Side-chain swaps in a minibinder against a Fusobacterium mRNA interferase

The starting design was a helical minibinder of 76 residues, modelled with three helices lying against an mRNA interferase from Fusobacterium. All structures and outcomes were computed, and nothing was measured in a laboratory.

Target sequence: MVERGDIIIINFDPIKRHEQVGKRPVLVISNEKFYKIFKLAVILPITNNTKDFPFHVLLDNRTNIKGAILCEYLKTVDLEERKYNKVEELPEDLLEEVLEKVSLIFQ

Starting design: SLEAIRRILKQRRFARAVVRFLLSASSSGSDDDLLAAMAKAVKDVAEAFRRSGNGDTGERIEALEEAARLIAELAS

Folding the sequences together gives this model.
């Protein structure tokens, strides 16, 4: 079960062996009801290659995961066939900033 | 079927509909209200494509309209 604001570690390619080392942090922006109904999650990748780009949201010292949330690289994924672990929750002010940027990008 | 809807929603061309739904959904809405909102979001995107007249949109419009119908059926 995933909720909006969850930072999770997810394996994007469980069937390709040399890509299994590519476990990645992502932010969940879909809500619990979306997951309940469709068994899908909407995610944004988090990268440690941080650049000054307007669609990125930098993480700060309030999270253990470091880097930037890439709001332009939204993806809808099936979590029932993937391994994932919840790590932490994004602070509410950063989540609001993320949702504002997503709204602008996908208007 | 639900599996057909799931396959459609994973495609990038539905990202606007998914975002529109996620940002408009109320936490106090029933499951049927949320499904109706998703169906409306998908239908609105289909209408936008229809108005654009893009020659590559016919199959996309049909897929969006079918997805909207399937989601609306879950809401009933």
């Amino acid at each position: 079960m995933v909720e909006r604001g969850d930072i999770i570690i997810i394996n994007f390619d469980p069937i390709k062996r040399h890509e299994q080392v590519g476990k990645r942090p992502v932010l969940v922006i879909s809500n619990e009801k979306f997951y309940k109904i469709f068994k899908l999650a909407v995610i944004l990748p988090i990268t440690n290659n941080t650049k000054d780009f307007p669609f990125h949201v930098l993480l700060d010292n309030r999270t253990n995961i470091k880097g930037a949330i890439l709001c332009e690289y939204l993806k809808t994924v099936d979590l029932e066939e993937r391994k994932y672990n919840k790590v932490e929750e994004l602070p509410e002010d950063l989540l609001e900033e993320v949702l504002e940027k997503v709204s602008l990008i996908f208007q | 079927s639900l599996e057909a809807i799931r396959r459609i929603l994973k495609q990038r061309r539905f990202a606007r509909a998914v975002v529109r739904f996620l940002l408009s959904a109320s936490s106090s809405g029933s499951d049927d209200d949320l499904l109706a909102a998703m169906a409306k979001a998908v239908k609105d995107v289909a209408e936008a494509f229809r108005r654009s007249g893009n020659g590559d949109t016919g199959e996309r419009i049909e897929a969006l309209e079918e997805a909207a119908r399937l989601i609306a059926e879950l809401a009933s």

Binder residues Leu2, Ile5, Arg6, Leu9, Leu35 and Met38 gathered around target Phe38, with Arg6 also forming a salt bridge to target Asp78. The binder's second helix stretched from target Phe34 and Val42 to target Phe106. Each variant was made from, and compared with, the best design so far, called the parent sequence. Residues belong to the binder unless labelled as the target's.

The first variant combined p.Ile5Lys, p.Ala15Ile, p.Val19Tyr and p.Phe21Leu. Ile5 had touched target Phe38, Ala15 and Val19 target Phe106, and Phe21 target Phe34. It was predicted to bind far worse, and no reliable pose emerged. A charge beside an aromatic ring or added bulk on the second helix could have been responsible.

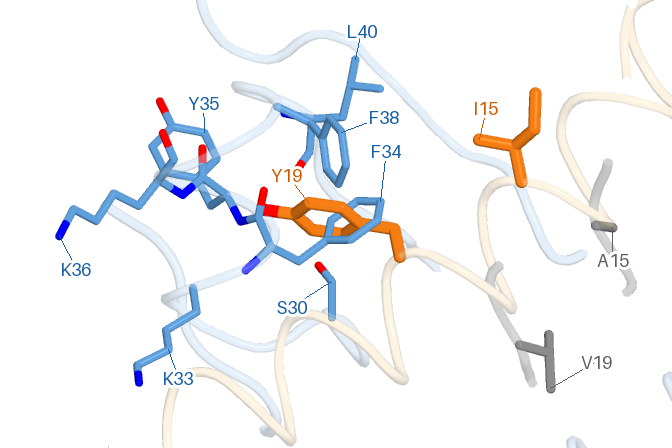
The swaps p.Val19Tyr and p.Ala15Ile are overlaid on the parent pose, with old side chains gray, new ones orange and target residues, including Phe34 and Phe38, blue. Only one of the repeated predictions is pictured each time, with dashes for its possible hydrogen bonds; the text follows the consensus of the predictions, so the two can differ.

The single swap p.Leu9Ile altered a first-helix residue that rested on target Phe38 and Leu40. The modelled interaction became much weaker, and the binder could not be placed with confidence. Since the two side chains are isomers, shape probably mattered: isoleucine branches nearer the backbone and favors helices less.

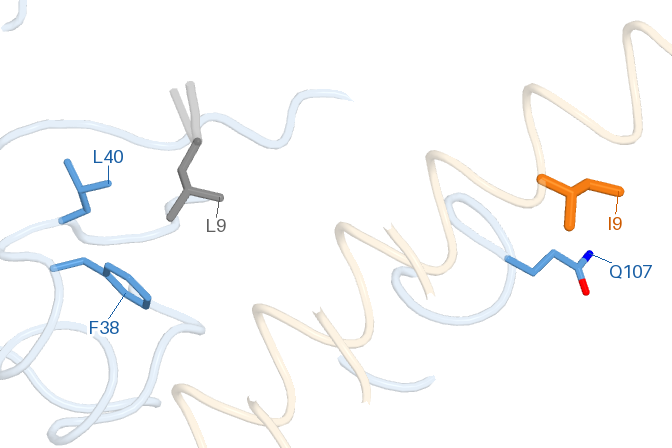
The swap p.Leu9Ile is overlaid on the parent pose near target Phe38 and Leu40.

In the third helix, p.Val45Ile enlarged a residue with no steady target contact. Predicted binding fell sharply, leaving no dependable pose. The contacts did not explain this result.

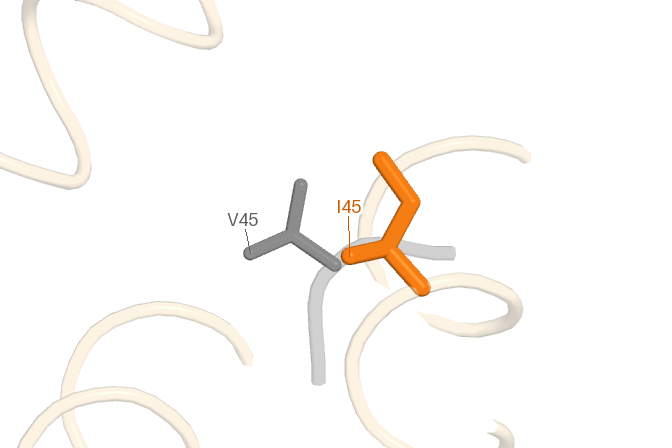
The swap p.Val45Ile is overlaid on the parent pose, with no target residue close enough to draw.

Another variant carried p.Ala15Gln, p.Val19Ala, p.Ser26Ala and p.Leu34Phe. Ala15 had touched target Phe106, Val19 target Val102 and Phe106, and Leu34 target Lys33, while Ser26 had no steady partner. This variant was predicted to bind better and became the parent sequence. Gln15 hydrogen-bonded to the backbone of target Leu74, Ala19 stayed against target Phe106, and binder Phe34 spread across target Asn31, Lys33, Phe34 and Ile37. Arg6 also gained a salt bridge to target Glu80. The new hydrogen bond and broader aromatic packing plausibly helped, although no swap was tested alone.

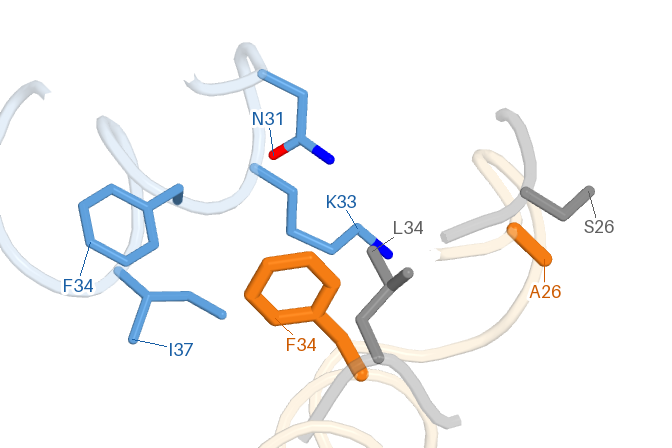
The swaps p.Leu34Phe and p.Ser26Ala appear with target Asn31, Lys33, Phe34 and Ile37.

Next came p.Ile5Val, p.Leu22Arg, p.Leu23Val and p.Asp31Glu. Ile5 had met target Phe38, Leu22 target Ser30, Phe34 and Val42, and Leu23 target Leu99, Val102 and Ser103; Asp31 had paired with target Lys33. The modelled interaction was far weaker, with no trustworthy placement. Putting a charged arginine into the largely nonpolar site of Leu22 was one likely cause.

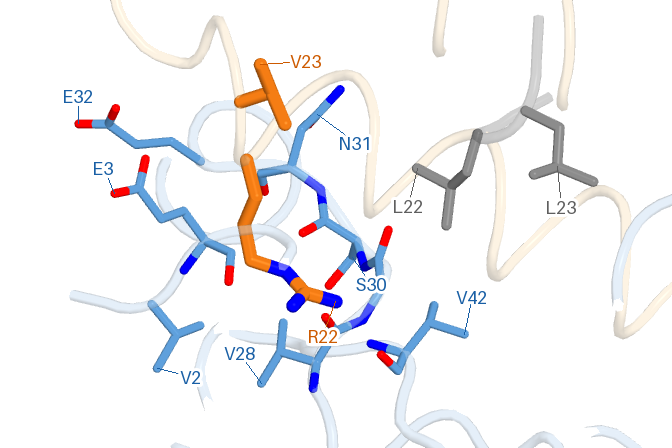
The swaps p.Leu22Arg and p.Leu23Val are overlaid on the parent pose near target Ile29, Ser30 and Val42.

The swaps p.Leu2Phe, p.Leu22Thr, p.Asp31Glu and p.Leu35Pro revisited positions 22 and 31 and replaced two leucines that touched target Phe38. The variant was predicted to bind much worse, and its position was uncertain. Proline may have disrupted the third helix, and threonine may have been too small and polar for position 22.

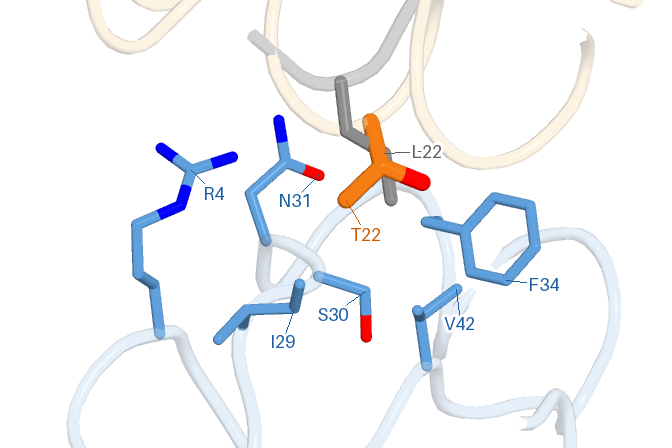
The swap p.Leu22Thr appears with target Arg4, Ser30, Phe34 and Val42.

A further variant paired p.Leu9Ile with p.Val18Phe. Leu9 now lay against target Phe34, Phe38 and Leu40 and made a backbone hydrogen bond to target Thr76, whereas Val18 only grazed target Val42 and Thr76. Predicted binding was worse. Ile9 kept the packing but lost the hydrogen bond, and Phe18 found no steady partner, so its larger ring apparently offered no compensation.

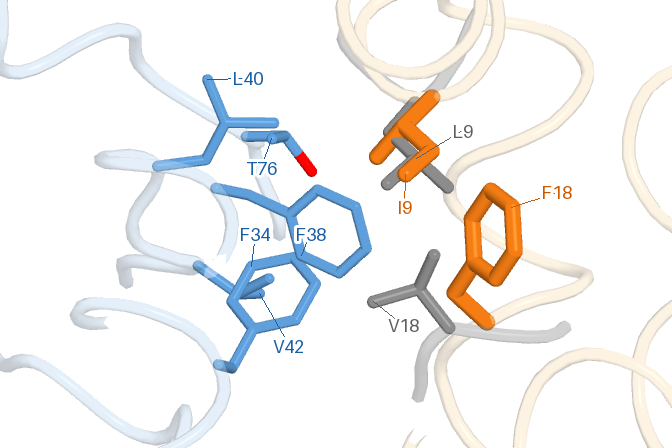
The swaps p.Leu9Ile and p.Val18Phe appear with target Phe34, Phe38, Leu40, Val42 and Thr76.

With p.Lys10Phe, a ring replaced a lysine that had touched target Leu40 and formed salt bridges with target Asp78 and Glu81. The modelled interaction weakened. Phe10 lay against target Leu40, Thr76, Val77 and Asp78, but the lysine's salt bridges disappeared, as did that between Arg6 and target Glu80. This acidic patch seemed to favor a positive charge over extra packing.

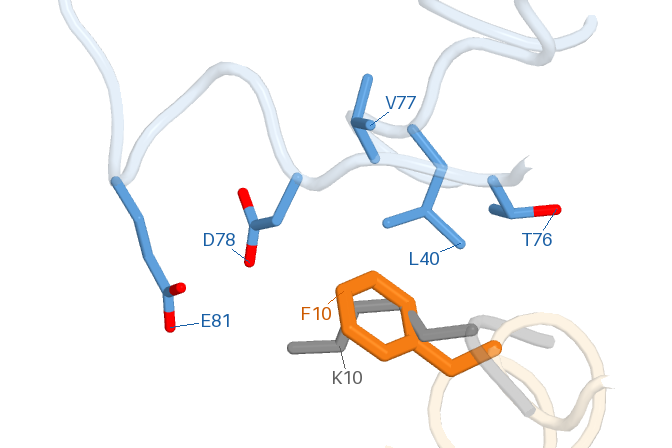
The swap p.Lys10Phe appears with target Leu40, Thr76, Asp78 and Glu81.

The swap p.Ile5Lys was then made alone, at a residue that leaned on target Phe38. It was predicted to bind far worse and gave no credible pose. A charge was probably ill suited to this hydrophobic cluster, and this swap could have been enough to account for the first variant's result.

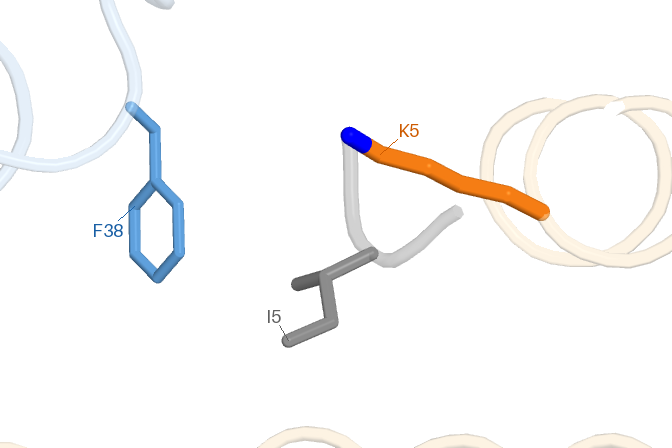
The swap p.Ile5Lys is overlaid on the parent pose beside target Phe38.

In the second helix, p.Leu22Ile reshaped the residue that touched target Ser30, Phe34 and Val42 and hydrogen-bonded through its backbone to target Arg4. The modelled interaction grew stronger, and the swap was carried forward. Ile22 retained those contacts and added target Ile29, while Val18 settled against target Val42. Isoleucine likely fitted this site more closely while preserving the nonpolar character that arginine and threonine lacked.

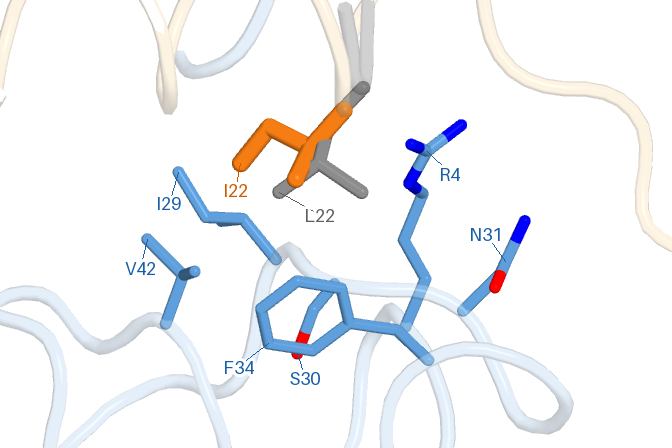
The swap p.Leu22Ile appears with target Arg4, Ile29, Ser30, Phe34 and Val42.

The swaps p.Ile5Val and p.Asp44Glu shortened a side chain touching target Phe38 and lengthened a third-helix residue with no steady target contact. The result was predicted to bind better and became the parent sequence. Val5 still met target Phe38, Glu44 stayed out of the interface, and Arg16 lost its packing against target Phe106 and Gln107. These contacts did not explain the gain, and neither swap could be credited alone.

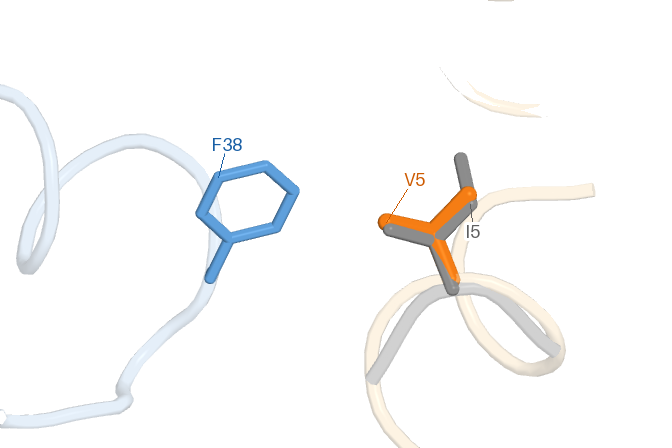
The swap p.Ile5Val appears beside target Phe38.

The following variant combined p.Leu2Phe, p.Leu9Met, p.Ser27Asp and p.Phe34Arg. Both leucines had contacted target Phe38, Ser27 had brushed target Asn31 to Lys33, and binder Phe34 had covered target Lys33, Phe34 and Ile37. Predicted binding dropped steeply, with no reliable pose. Among several possible causes, Arg34 removed an aromatic surface and brought a like charge toward target Lys33.

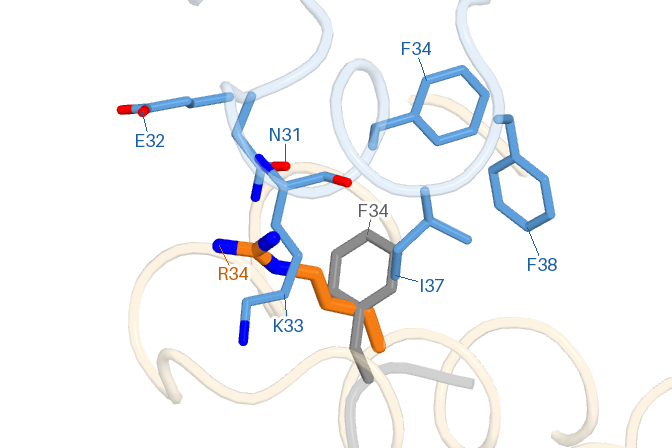
The swap p.Phe34Arg is overlaid on the parent pose near target Lys33, Phe34 and Ile37.

The swap p.Arg6Tyr replaced an arginine that lay along target Phe38 and Leu40, hydrogen-bonded to the former's backbone and paired with target Asp78 and Glu80. The modelled interaction became far weaker, and the binder's placement was doubtful. A rigid, neutral tyrosine presumably could not serve both the nonpolar surface and the acidic residues beside it.

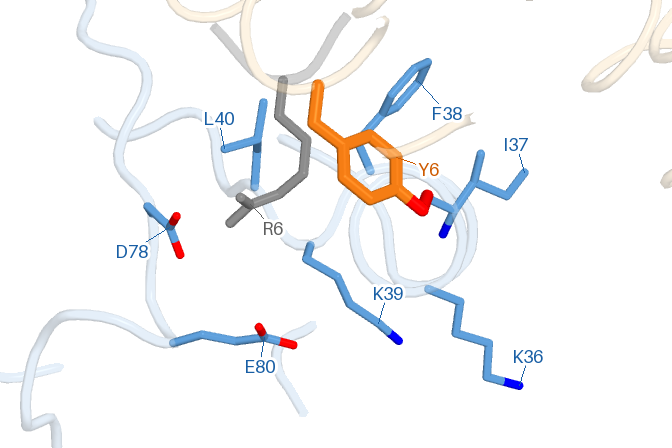
The swap p.Arg6Tyr appears with target Phe38, Leu40, Asp78 and Glu80.

Another combination comprised p.Leu9Gln, p.Leu23Met, p.Ala25Ser and p.Asp31Ile. Leu9 had sat against target Phe34, Phe38 and Leu40, Leu23 against the target helix bearing Val102, and Ala25 just within reach of target Asn31; Asp31 had paired with target Lys33. It was predicted to bind much worse, and no dependable contacts could be assigned. A polar residue at position 9 and the removal of a salt bridge were both plausible causes.

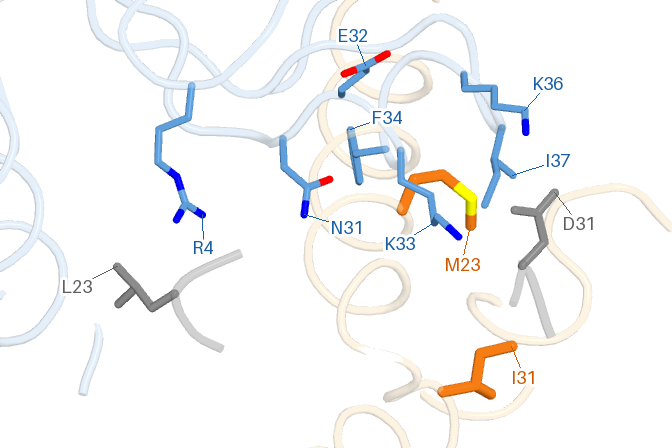
The swaps p.Leu23Met and p.Asp31Ile are overlaid on the parent pose near target Arg4, Lys33 and Ile37.

Together, p.Arg6Lys and p.Lys10Leu changed two basic residues that touched target Leu40 and paired with target Asp78. The modelled interaction was weaker. Lys6 reproduced the arginine's contacts, whereas Leu10 traded its salt bridge for packing along target Thr76 to Asp78. The lost charge may have mattered, though a cost from Lys6 could not be excluded.

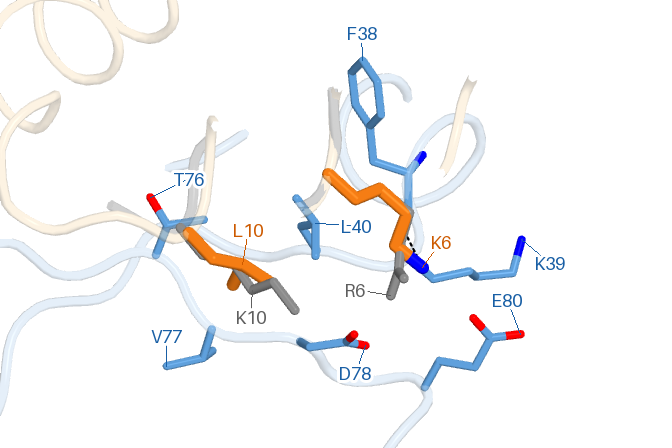
The swaps p.Arg6Lys and p.Lys10Leu appear with target Phe38, Leu40, Asp78 and Glu80.

The swaps p.Arg16Leu, p.Arg20Lys, p.Ala25Gly and p.Ser30Thr fell in the second helix and the loop after it. Arg16 had hydrogen-bonded to the backbone of target Gln107, and the others had only skimmed the target. This variant was predicted to bind worse. Leu16 rested on target Phe106 without that bond, and Gly25 had no steady contact. The missing bond or a more flexible loop might have contributed.

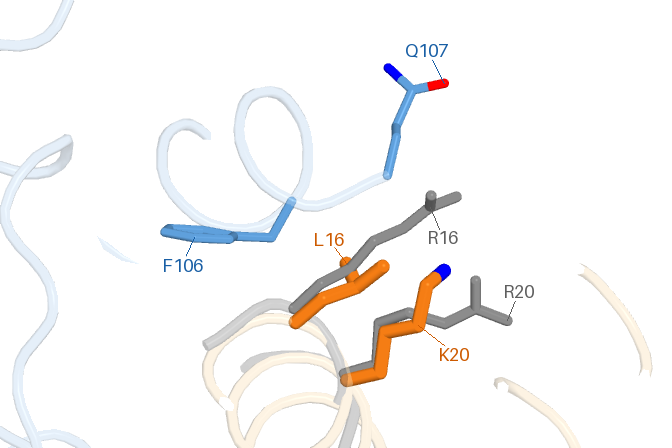
The swaps p.Arg16Leu and p.Arg20Lys appear with target Phe106 and Gln107.

On its own, p.Lys10Leu replaced the lysine that touched target Leu40 and paired with target Asp78. Predicted binding worsened. Like phenylalanine before it, leucine contacted target Leu40 and Thr76 to Asp78 without a salt bridge, supporting the inference that charge counted for more than packing here.

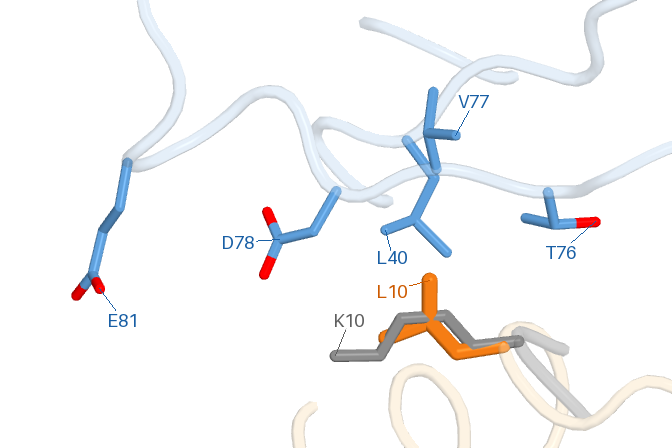
The swap p.Lys10Leu appears with target Leu40, Thr76, Val77 and Asp78.

The swap p.Leu9Ile was repeated in the current parent sequence, where Leu9 touched target Phe34, Phe38 and Leu40 and hydrogen-bonded to target Thr76. The modelled interaction got weaker. Ile9 again kept the packing and lost the backbone bond, suggesting that its branching shifted the helix. Leucine was thus preferred in every background tested.

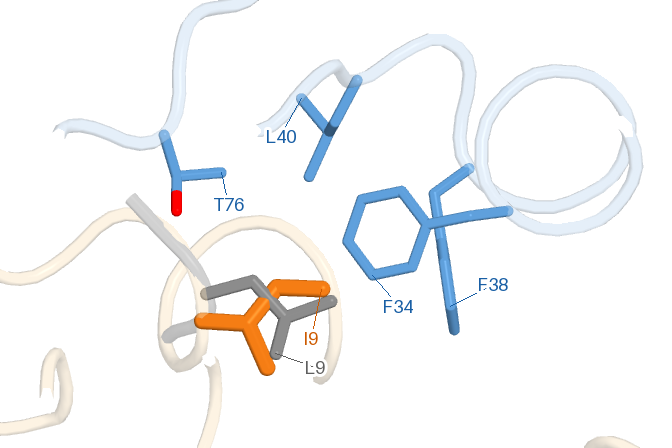
The swap p.Leu9Ile appears with target Phe34, Phe38, Leu40 and Thr76.

The best design overall carried p.Ile5Val, p.Ala15Gln, p.Val19Ala, p.Leu22Ile, p.Ser26Ala, p.Leu34Phe and p.Asp44Glu. It was predicted to bind far better than the starting design, with a confidently modelled interface.

Final design: SLEAVRRILKQRRFQRAVARFILSAASSGSDDDFLAAMAKAVKEVAEAFRRSGNGDTGERIEALEEAARLIAELAS

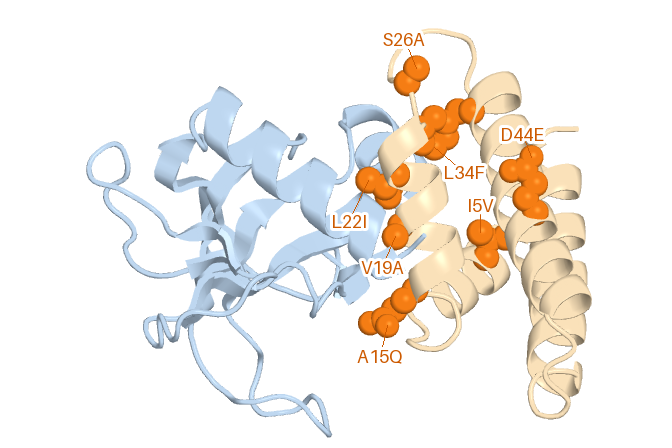
The final complex is shown with the target pale blue, the binder pale orange and side chains that differ from the start as orange spheres.

Overall, the predictions favored a hydrophobic cluster around target Phe34, Phe38 and Leu40, with leucine at binder position 9, a compact nonpolar residue at 5 and isoleucine at 22. Beside it, they favored Arg6 and Lys10 facing the acidic patch around target Asp78. The best design also used Gln15 and Arg16 to hydrogen-bond to the target backbone and an aromatic ring at 34, although these were tested only in combinations. The predictions disfavored lysine at 5, isoleucine at 9 and the uncharged residues tried at 6 and 10 and, less certainly, polar residues at 22, arginine at 34 and proline in the third helix.